The target is a DNA-binding MurR/RpiR family transcriptional regulator.

Target sequence: MLPFSSPQTSPSIRDLKQLIAERRIDFPALPEKAMRLLLSQPEIIAFGTLQSVARSCGVSGTTIMRLASRSGYSSFKEMKGAFRQYLISVARMNQ

Starting nanobody, numbered sequentially along the chain: DVQLVESGGGLVQPGGSLRLSCAASESIRHIPYVAWYRQGPGEQRELVAVIPIDGDIHYADSVKGRFTISRDNAKNMVYLLMSNLRPEDTAVYYCNRSVLGPWGQGTQVTVSS

The predicted pose of the binder on its target:
Amino acid sequence: MLPFSSPQTSPSIRDLKQLIAERRIDFPALPEKAMRLLLSQPEIIAFGTLQSVARSCGVSGTTIMRLASRSGYSSFKEMKGAFRQYLISVARMNQ
Amino acid sequence: DVQLVESGGGLVQPGGSLRLSCAASESIRHIPYVAWYRQGPGEQRELVAVIPIDGDIHYADSVKGRFTISRDNAKNMVYLLMSNLRPEDTAVYYCNRSVLGPWGQGTQVTVSS
């Protein structure tokens, strides 16, 4: 069983949802509130700014940045990108 | 909840123009964004344009420079002005505020000579 290197990738929103459902990731109350909204309405962050996302979630921009860090993202831009990719993949699925 | 209904589709020749409308059942001043998607024959649904309440308008590369999304808050309307239409723009067009659904019936745009 030999490990080998692969390029690092941003955590996917699907993987993050799985970890949350399995209680493998835990959030303080305010970041948790924000995450619940963003998972139910990913469009808010996919096409928003740090300020608009914070306003929509009813939290500070600092709370949004802490959410990104606890979710495994290195920046707001990286988290926004992950949500954008999630939104695109969901749009492509047949209903 | 806010309901969005698409209209304005039709048959148009290549190079022509068409304006799609997205009518909201309630005020759009508090909706974080409205987006247009399309699904062509045998294709997956794809994002076309997004107009957020706060932030930058986004266009898919395939329509950039040809399509313009706009909103009229007084009329609770979002519009997609499609110019220089091509046969590959043929699709059912949907306006939506949640990619997770529900999706409306859409409005058919057919570009054919």

Nothing here was measured in a lab: the structures are computed, and every effect is called from how a prediction model rates the interface.

The first step tries Y33F in the binder's CDR1, and predicted binding rises sharply. The tyrosine rests against the target's E43 and forms a hydrogen bond with it. Phenylalanine gives up that bond, but stays against E43 and also meets the target's Q41 and I44. Without its hydroxyl, the ring probably settles more comfortably onto this partly nonpolar patch. Y33F is carried forward.

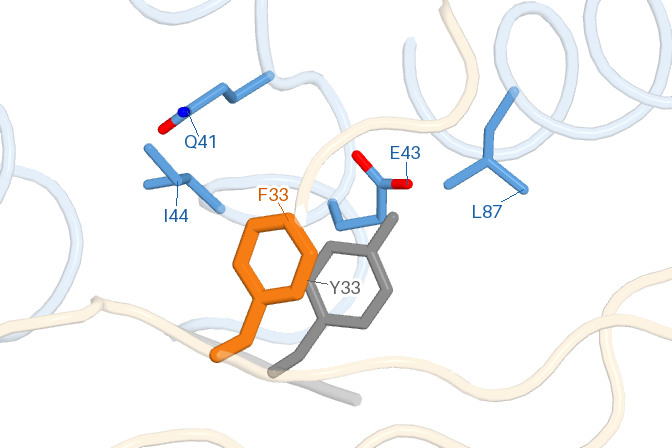
Y33F beside the target's Q41, E43 and I44, with the old side chain in gray, the new one in orange and target residues in blue. Each close-up shows one of several predicted models, with close polar atoms joined by dashes; the discussion ignores those that don't recur across predictions.

The F33L+H58F variant is predicted to bind worse than the best design so far. Leucine at 33 still covers the target's E43 and I44 but falls short of Q41. In CDR2, phenylalanine at 58 leans on the target's F47 just as histidine does. Elsewhere, the binder's P32 picks up S56 and its S98 picks up Q41, yet the pair still loses, and the blame cannot be divided between the two substitutions.

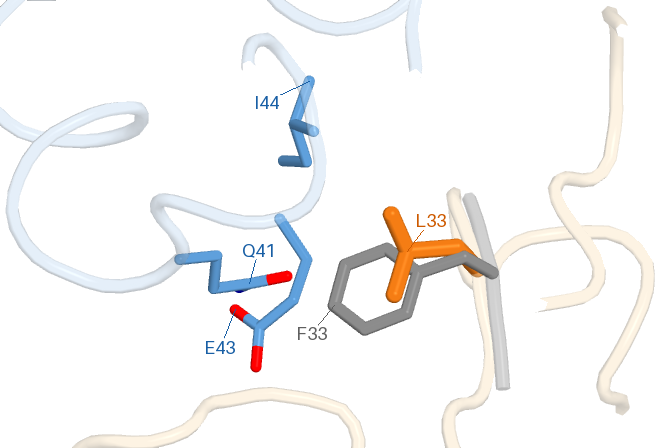
F33L with the target's Q41, E43 and I44.

The binder bearing P32I+D54W is predicted to stick about as well as the best design so far. In CDR1, isoleucine keeps proline's contact with the target's I44 and extends to L37. In CDR2, tryptophan trades aspartate's salt bridge with the target's R55 for packing against R55 and S56. A gain may be cancelling a loss, or both changes may be neutral. Neither is kept.

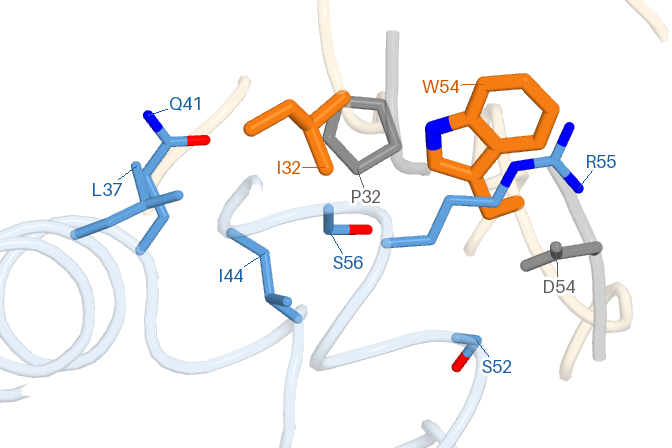
P32I+D54W among the target's L37, I44, R55 and S56.

In terms of predicted binding, P32L is an improvement. Where proline touches only the target's I44, leucine spans L37, I44 and S56. Its longer, branched side chain seems a good fit for this largely hydrophobic spot between helices. Farther away, the binder's framework residue R45 gains a hydrogen bond to the backbone of the target's Q95. P32L joins Y33F in the best design so far.

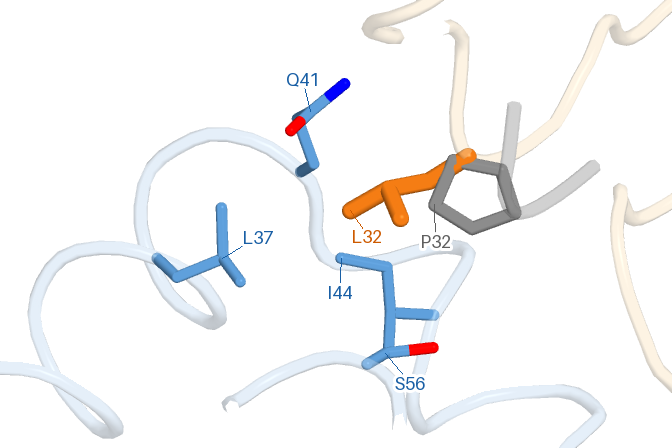
P32L with the target's L37, I44 and S56.

Were the binder to take on D54A+R97G, the expected result would be a large loss of binding. The model can no longer place the binder with confidence, so there are no new contacts to read. Alanine cannot form D54's salt bridge with the target's R55. Glycine may loosen CDR3, where R97 has a hydrogen bond to Q41 involving the backbone. Since the salt bridge was given up earlier with no net cost, its loss may not be the whole explanation.

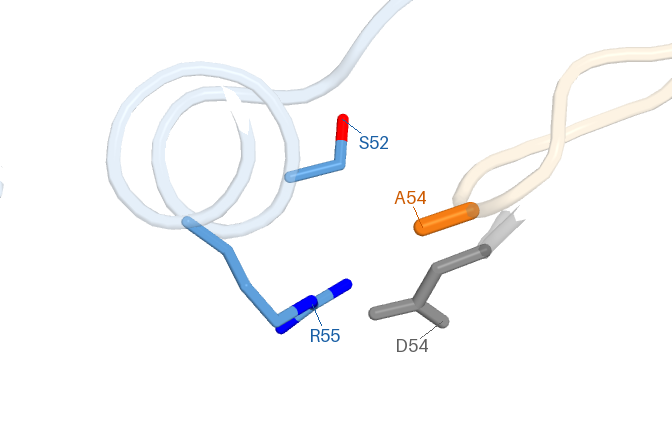
D54A near the target's S52 and R55.

With F33I+H58Y, binding holds steady, per the model. Isoleucine keeps the target's E43 and I44 while letting go of Q41, and tyrosine takes over histidine's place against F47. The binder also loses the hydrogen bonds from R45 to Q95 and from R97 to Q41, along with V99's packing against E43. Those contacts appear dispensable here, as does a ring at 33. With no gain, the pair is set aside.

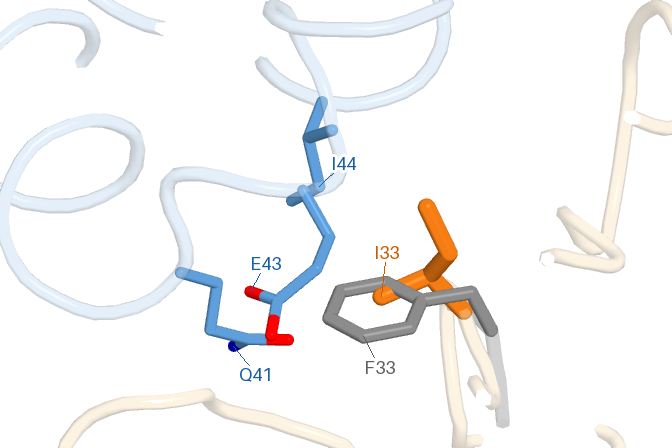
F33I next to the target's Q41, E43 and I44.

The F33L+S98V variant is expected to bind far worse, and its position on the target becomes uncertain. In the best design so far, S98 in CDR3 hydrogen-bonds to the backbone of the target's S40. Valine has no hydroxyl to offer and is bulkier close to the main chain. An earlier variant carrying F33L still docked, which casts suspicion on S98V, though this step does not isolate it.

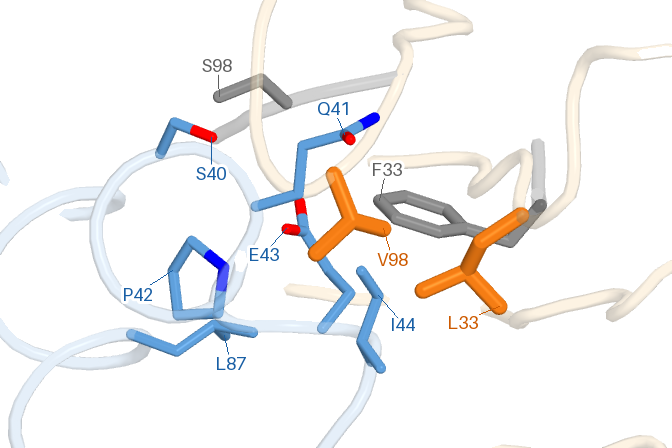
F33L+S98V laid onto the earlier design's pose, near the target's S40, Q41, E43 and I44.

The binder bearing L100F is predicted to hold the target less well than the best design so far. This CDR3 leucine lies against the target's S40 and V90. Phenylalanine keeps V90 and trades S40 for P42 and Y86, while the binder's Y37 gains L87. In CDR1, however, L32 comes away from L37 and S56, and F33 from Q41. Making room for the ring may shift the binder at that loop's expense.

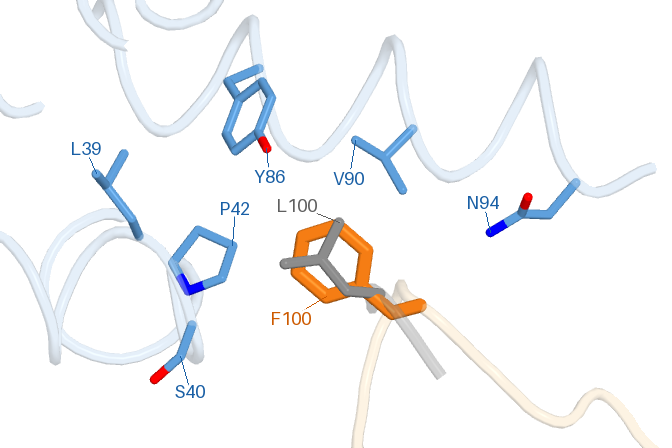
L100F among the target's S40, P42, Y86 and V90.

For predicted binding, L32S+F33S is neither a gain nor a loss, and it is not adopted. Serine at 32 retains only the target's I44, while serine at 33 touches E43 and hydrogen-bonds to its backbone. The framework adjusts too: the binder's Q44 meets Q95, R45 moves its hydrogen bond from Q95 to N94, and L47 reaches L87. The R97–Q41 bond and V99's packing on E43 disappear. The new contacts may offset the lost hydrophobic surface, so CDR1 seems to have more than one workable arrangement.

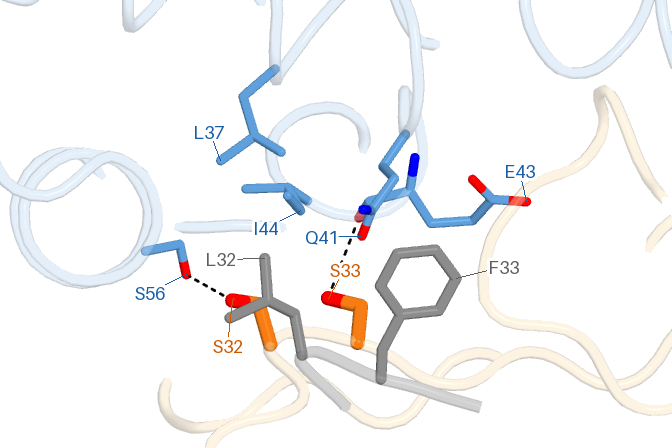
L32S+F33S with the target's L37, E43, I44 and S56.

Were the binder to take on L32V, the model would expect a large drop in binding. Valine is a carbon shorter than leucine and touches only the target's I44, leaving L37 and S56 behind. The binder's R45 also loses its bond to Q95. Shorter reach could contribute, but it cannot be the full story, because the double serine variant loses the same contacts without a penalty.

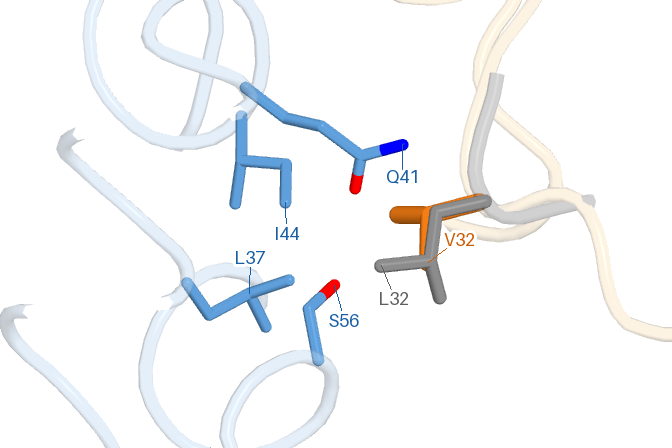
L32V near the target's L37, I44 and S56.

The next step tries L32M, and binding falls steeply, per the model. Methionine touches the same target residues as leucine: L37, I44 and S56. The only contact lost is the bond from the binder's R45 to Q95, which other variants shed harmlessly. A flexible, unbranched chain may fit less snugly, but the contacts do not explain a drop this large.

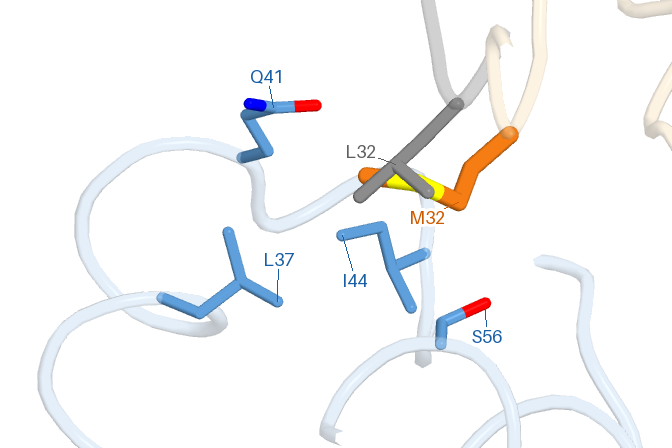
L32M against the target's L37, I44 and S56.

The L100N variant is predicted to bind worse. Asparagine replaces leucine's packing against the target's S40 and V90 with hydrogen bonds to the backbone of L39 and S40, and the binder's L32 slips off L37. An amide already bonds well with water, so those new bonds may not repay the loss of hydrophobic contact with V90. As with L100F, a change at this CDR3 position is felt in CDR1.

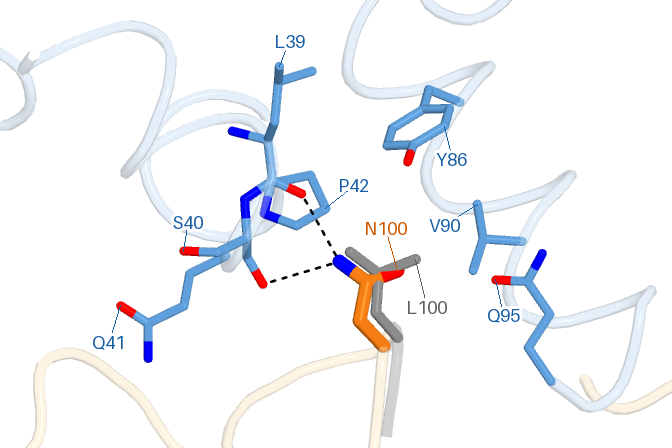
L100N with the target's L39, S40 and V90.

The binder bearing F33R+L100F is predicted to stick far worse than the best design so far, with no reliable docking arrangement. L100F alone was unfavorable but still docked, so arginine at 33 appears to add to the damage. Although the target's E43 offers an opposite charge, a long, charged side chain may be hard to accommodate where phenylalanine lies across Q41, E43 and I44.

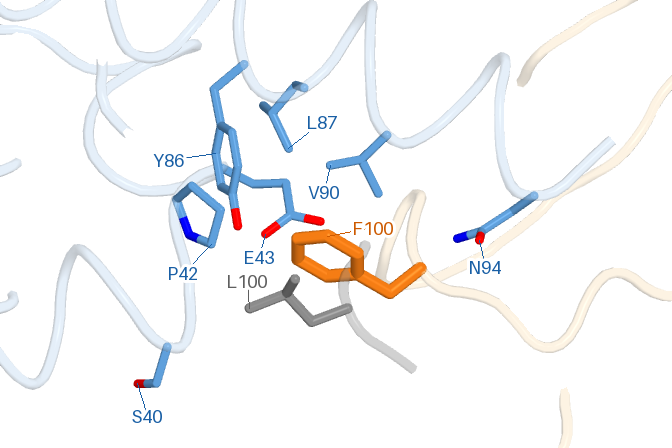
L100F near the target's S40, P42, Y86 and V90.

In terms of modelled binding, L32P+F33L is a step backward. The restored proline touches the target's I44 and S56 but misses L37, and leucine at 33 keeps E43 and I44 but misses Q41. The binder's R45 and R97 lose their hydrogen bonds to Q95 and Q41. This agrees with leucine's earlier advantage over proline at 32, although F33L may share responsibility.

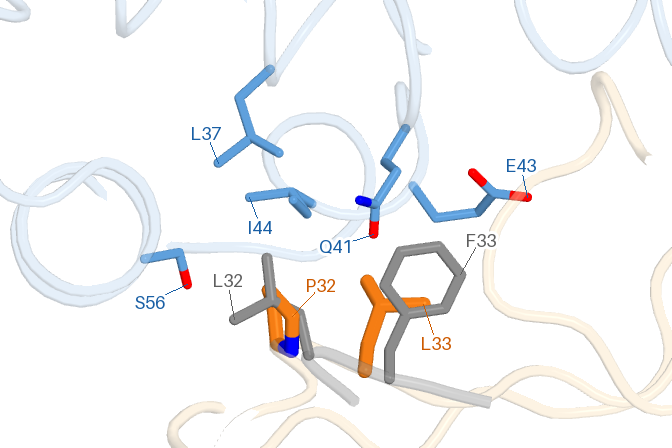
L32P+F33L among the target's L37, Q41, E43, I44 and S56.

Were the binder to take on L32Q+L100I, it would be expected to lose binding. Glutamine stays against the target's I44 and S56 and adds a hydrogen bond to S56, but gives up L37. Isoleucine at 100 keeps V90 while swapping S40 for Y86, and the binder's R45 loses its bond to Q95. Either substitution could be at fault, and once again an added hydrogen bond does not guarantee a better design.

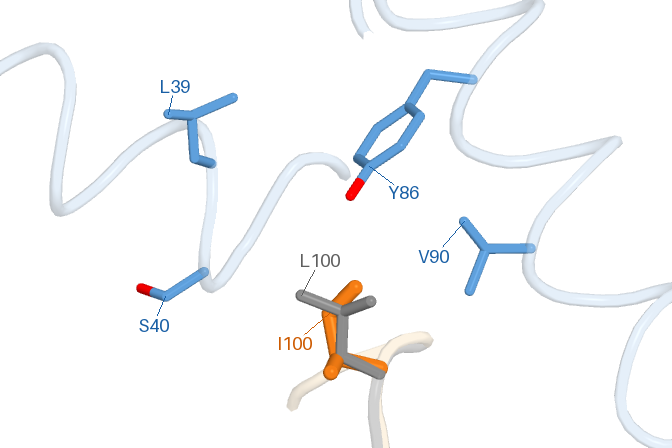
L100I with the target's S40, Y86 and V90.

With F33L+G55W, binding rises, per the model. The binder's G55, in CDR2, has no lasting contact with the target. Tryptophan there lies against the target's I44 and S52 and hydrogen-bonds to the backbone of F47, a job suited to a broad ring with an NH group. Leucine at 33 keeps E43 and I44 and releases Q41, which the binder's S98 now touches. L32 comes off I44, and the R45–Q95 and R97–Q41 bonds are lost.

The new surface covered by tryptophan is a plausible source of the gain, but neither substitution is tested alone. Both are carried into the best design so far.

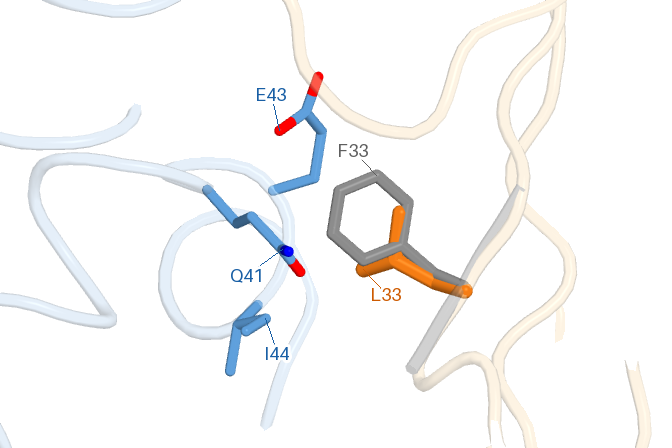
F33L beside the target's Q41, E43 and I44.

The H58F+S98F variant is expected to bind far worse than this updated design. Phenylalanine at 58 keeps the target's F47 and adds R84. Phenylalanine at 98 still touches Q41 but loses serine's hydrogen bond to the S40 backbone. The effects spread: the binder's L33 and W55 both leave I44, W55 gains G48, and L32 moves from L37 to I44. A bulky ring at 98 may be pushing the loops out of place, though H58F could contribute.

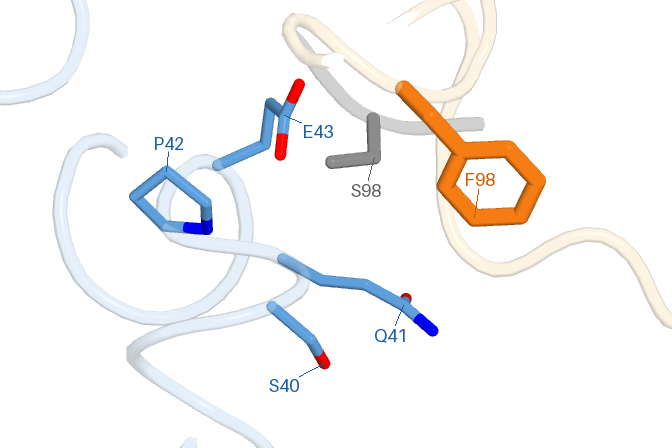
S98F near the target's S40, Q41, P42 and E43.

The binder bearing S98L is predicted to stick far worse than the best design so far, and the model finds no convincing way to dock it. Here the change at 98 stands alone. Serine fits against the target's Q41 while bonding to the backbone of S40, whereas leucine needs more room and has no side-chain donor. Together with the valine and phenylalanine variants, this suggests a site that needs small size, a hydroxyl, or both.

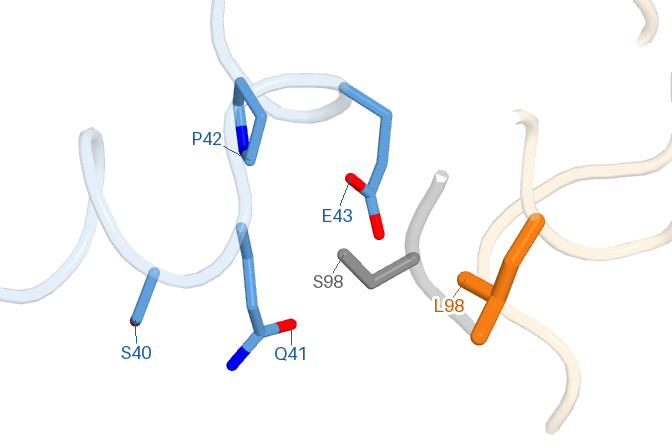
S98L with the target's S40, Q41, P42 and E43.

For predicted binding, D54E+V99Y is a major step backward, leaving the binder without a dependable placement. Glutamate preserves the charge that pairs with the target's R55, but carries it on a longer arm. V99, in CDR3, nestles among the target's P42, L87, V90 and A91, with a backbone hydrogen bond to E43. Tyrosine may simply be too large for that hydrophobic pocket, although the two substitutions cannot be separated.

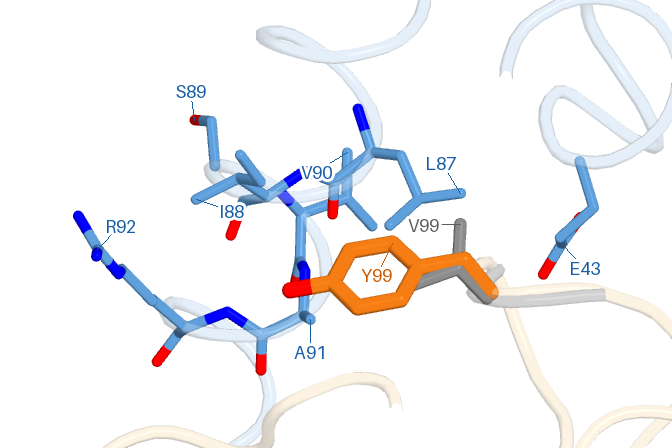
V99Y laid onto the earlier design's pose, near the target's E43, L87, V90 and A91.

The best design overall carries P32L, Y33L and G55W, with position 33 having passed through phenylalanine. It is predicted to bind far better than the starting nanobody, and its interface is modelled with confidence.

Final sequence: DVQLVESGGGLVQPGGSLRLSCAASESIRHILLVAWYRQGPGEQRELVAVIPIDWDIHYADSVKGRFTISRDNAKNMVYLLMSNLRPEDTAVYYCNRSVLGPWGQGTQVTVSS

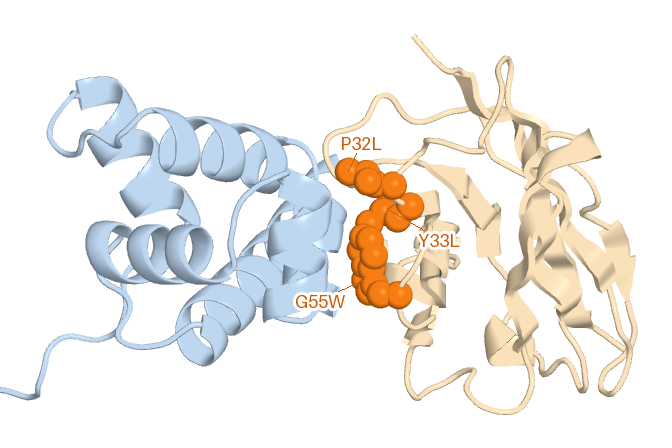
The final complex, with the target in pale blue, the binder in pale orange and the side chains that differ from the start as orange spheres.

For this target, the predictions favor a closely fitted CDR3. Keep a serine at binder position 98 to bond with the target's S40 backbone, a compact valine at 99 among P42, L87, V90 and A91, and a leucine at 100 against S40 and V90. Avoid larger hydrophobic residues at 98 and either phenylalanine or asparagine at 100. Bulk at 99 is also suspect, though it was tried only in a pair.

In CDR1, they favor leucine at 32, reaching the target's L37 and S56, and even the similar valine and methionine are poor replacements. Position 33, over E43 and I44, is more forgiving. Phenylalanine beats tyrosine, and leucine, isoleucine and serine each work with the right partner substitution, while arginine is best avoided.

In CDR2, the favored design puts a tryptophan at 55 against the target's I44, S52 and F47 backbone, and retains D54 opposite the target's R55. The binder's L47, V50 and H58 gather around F47, and its framework residues Y37, Q44, R45 and W103 meet the stretch from A91 to N94. Across the interface, the predictions favor side chains that fit without displacing the other loops, and an extra contact or hydrogen bond is no assurance of a gain.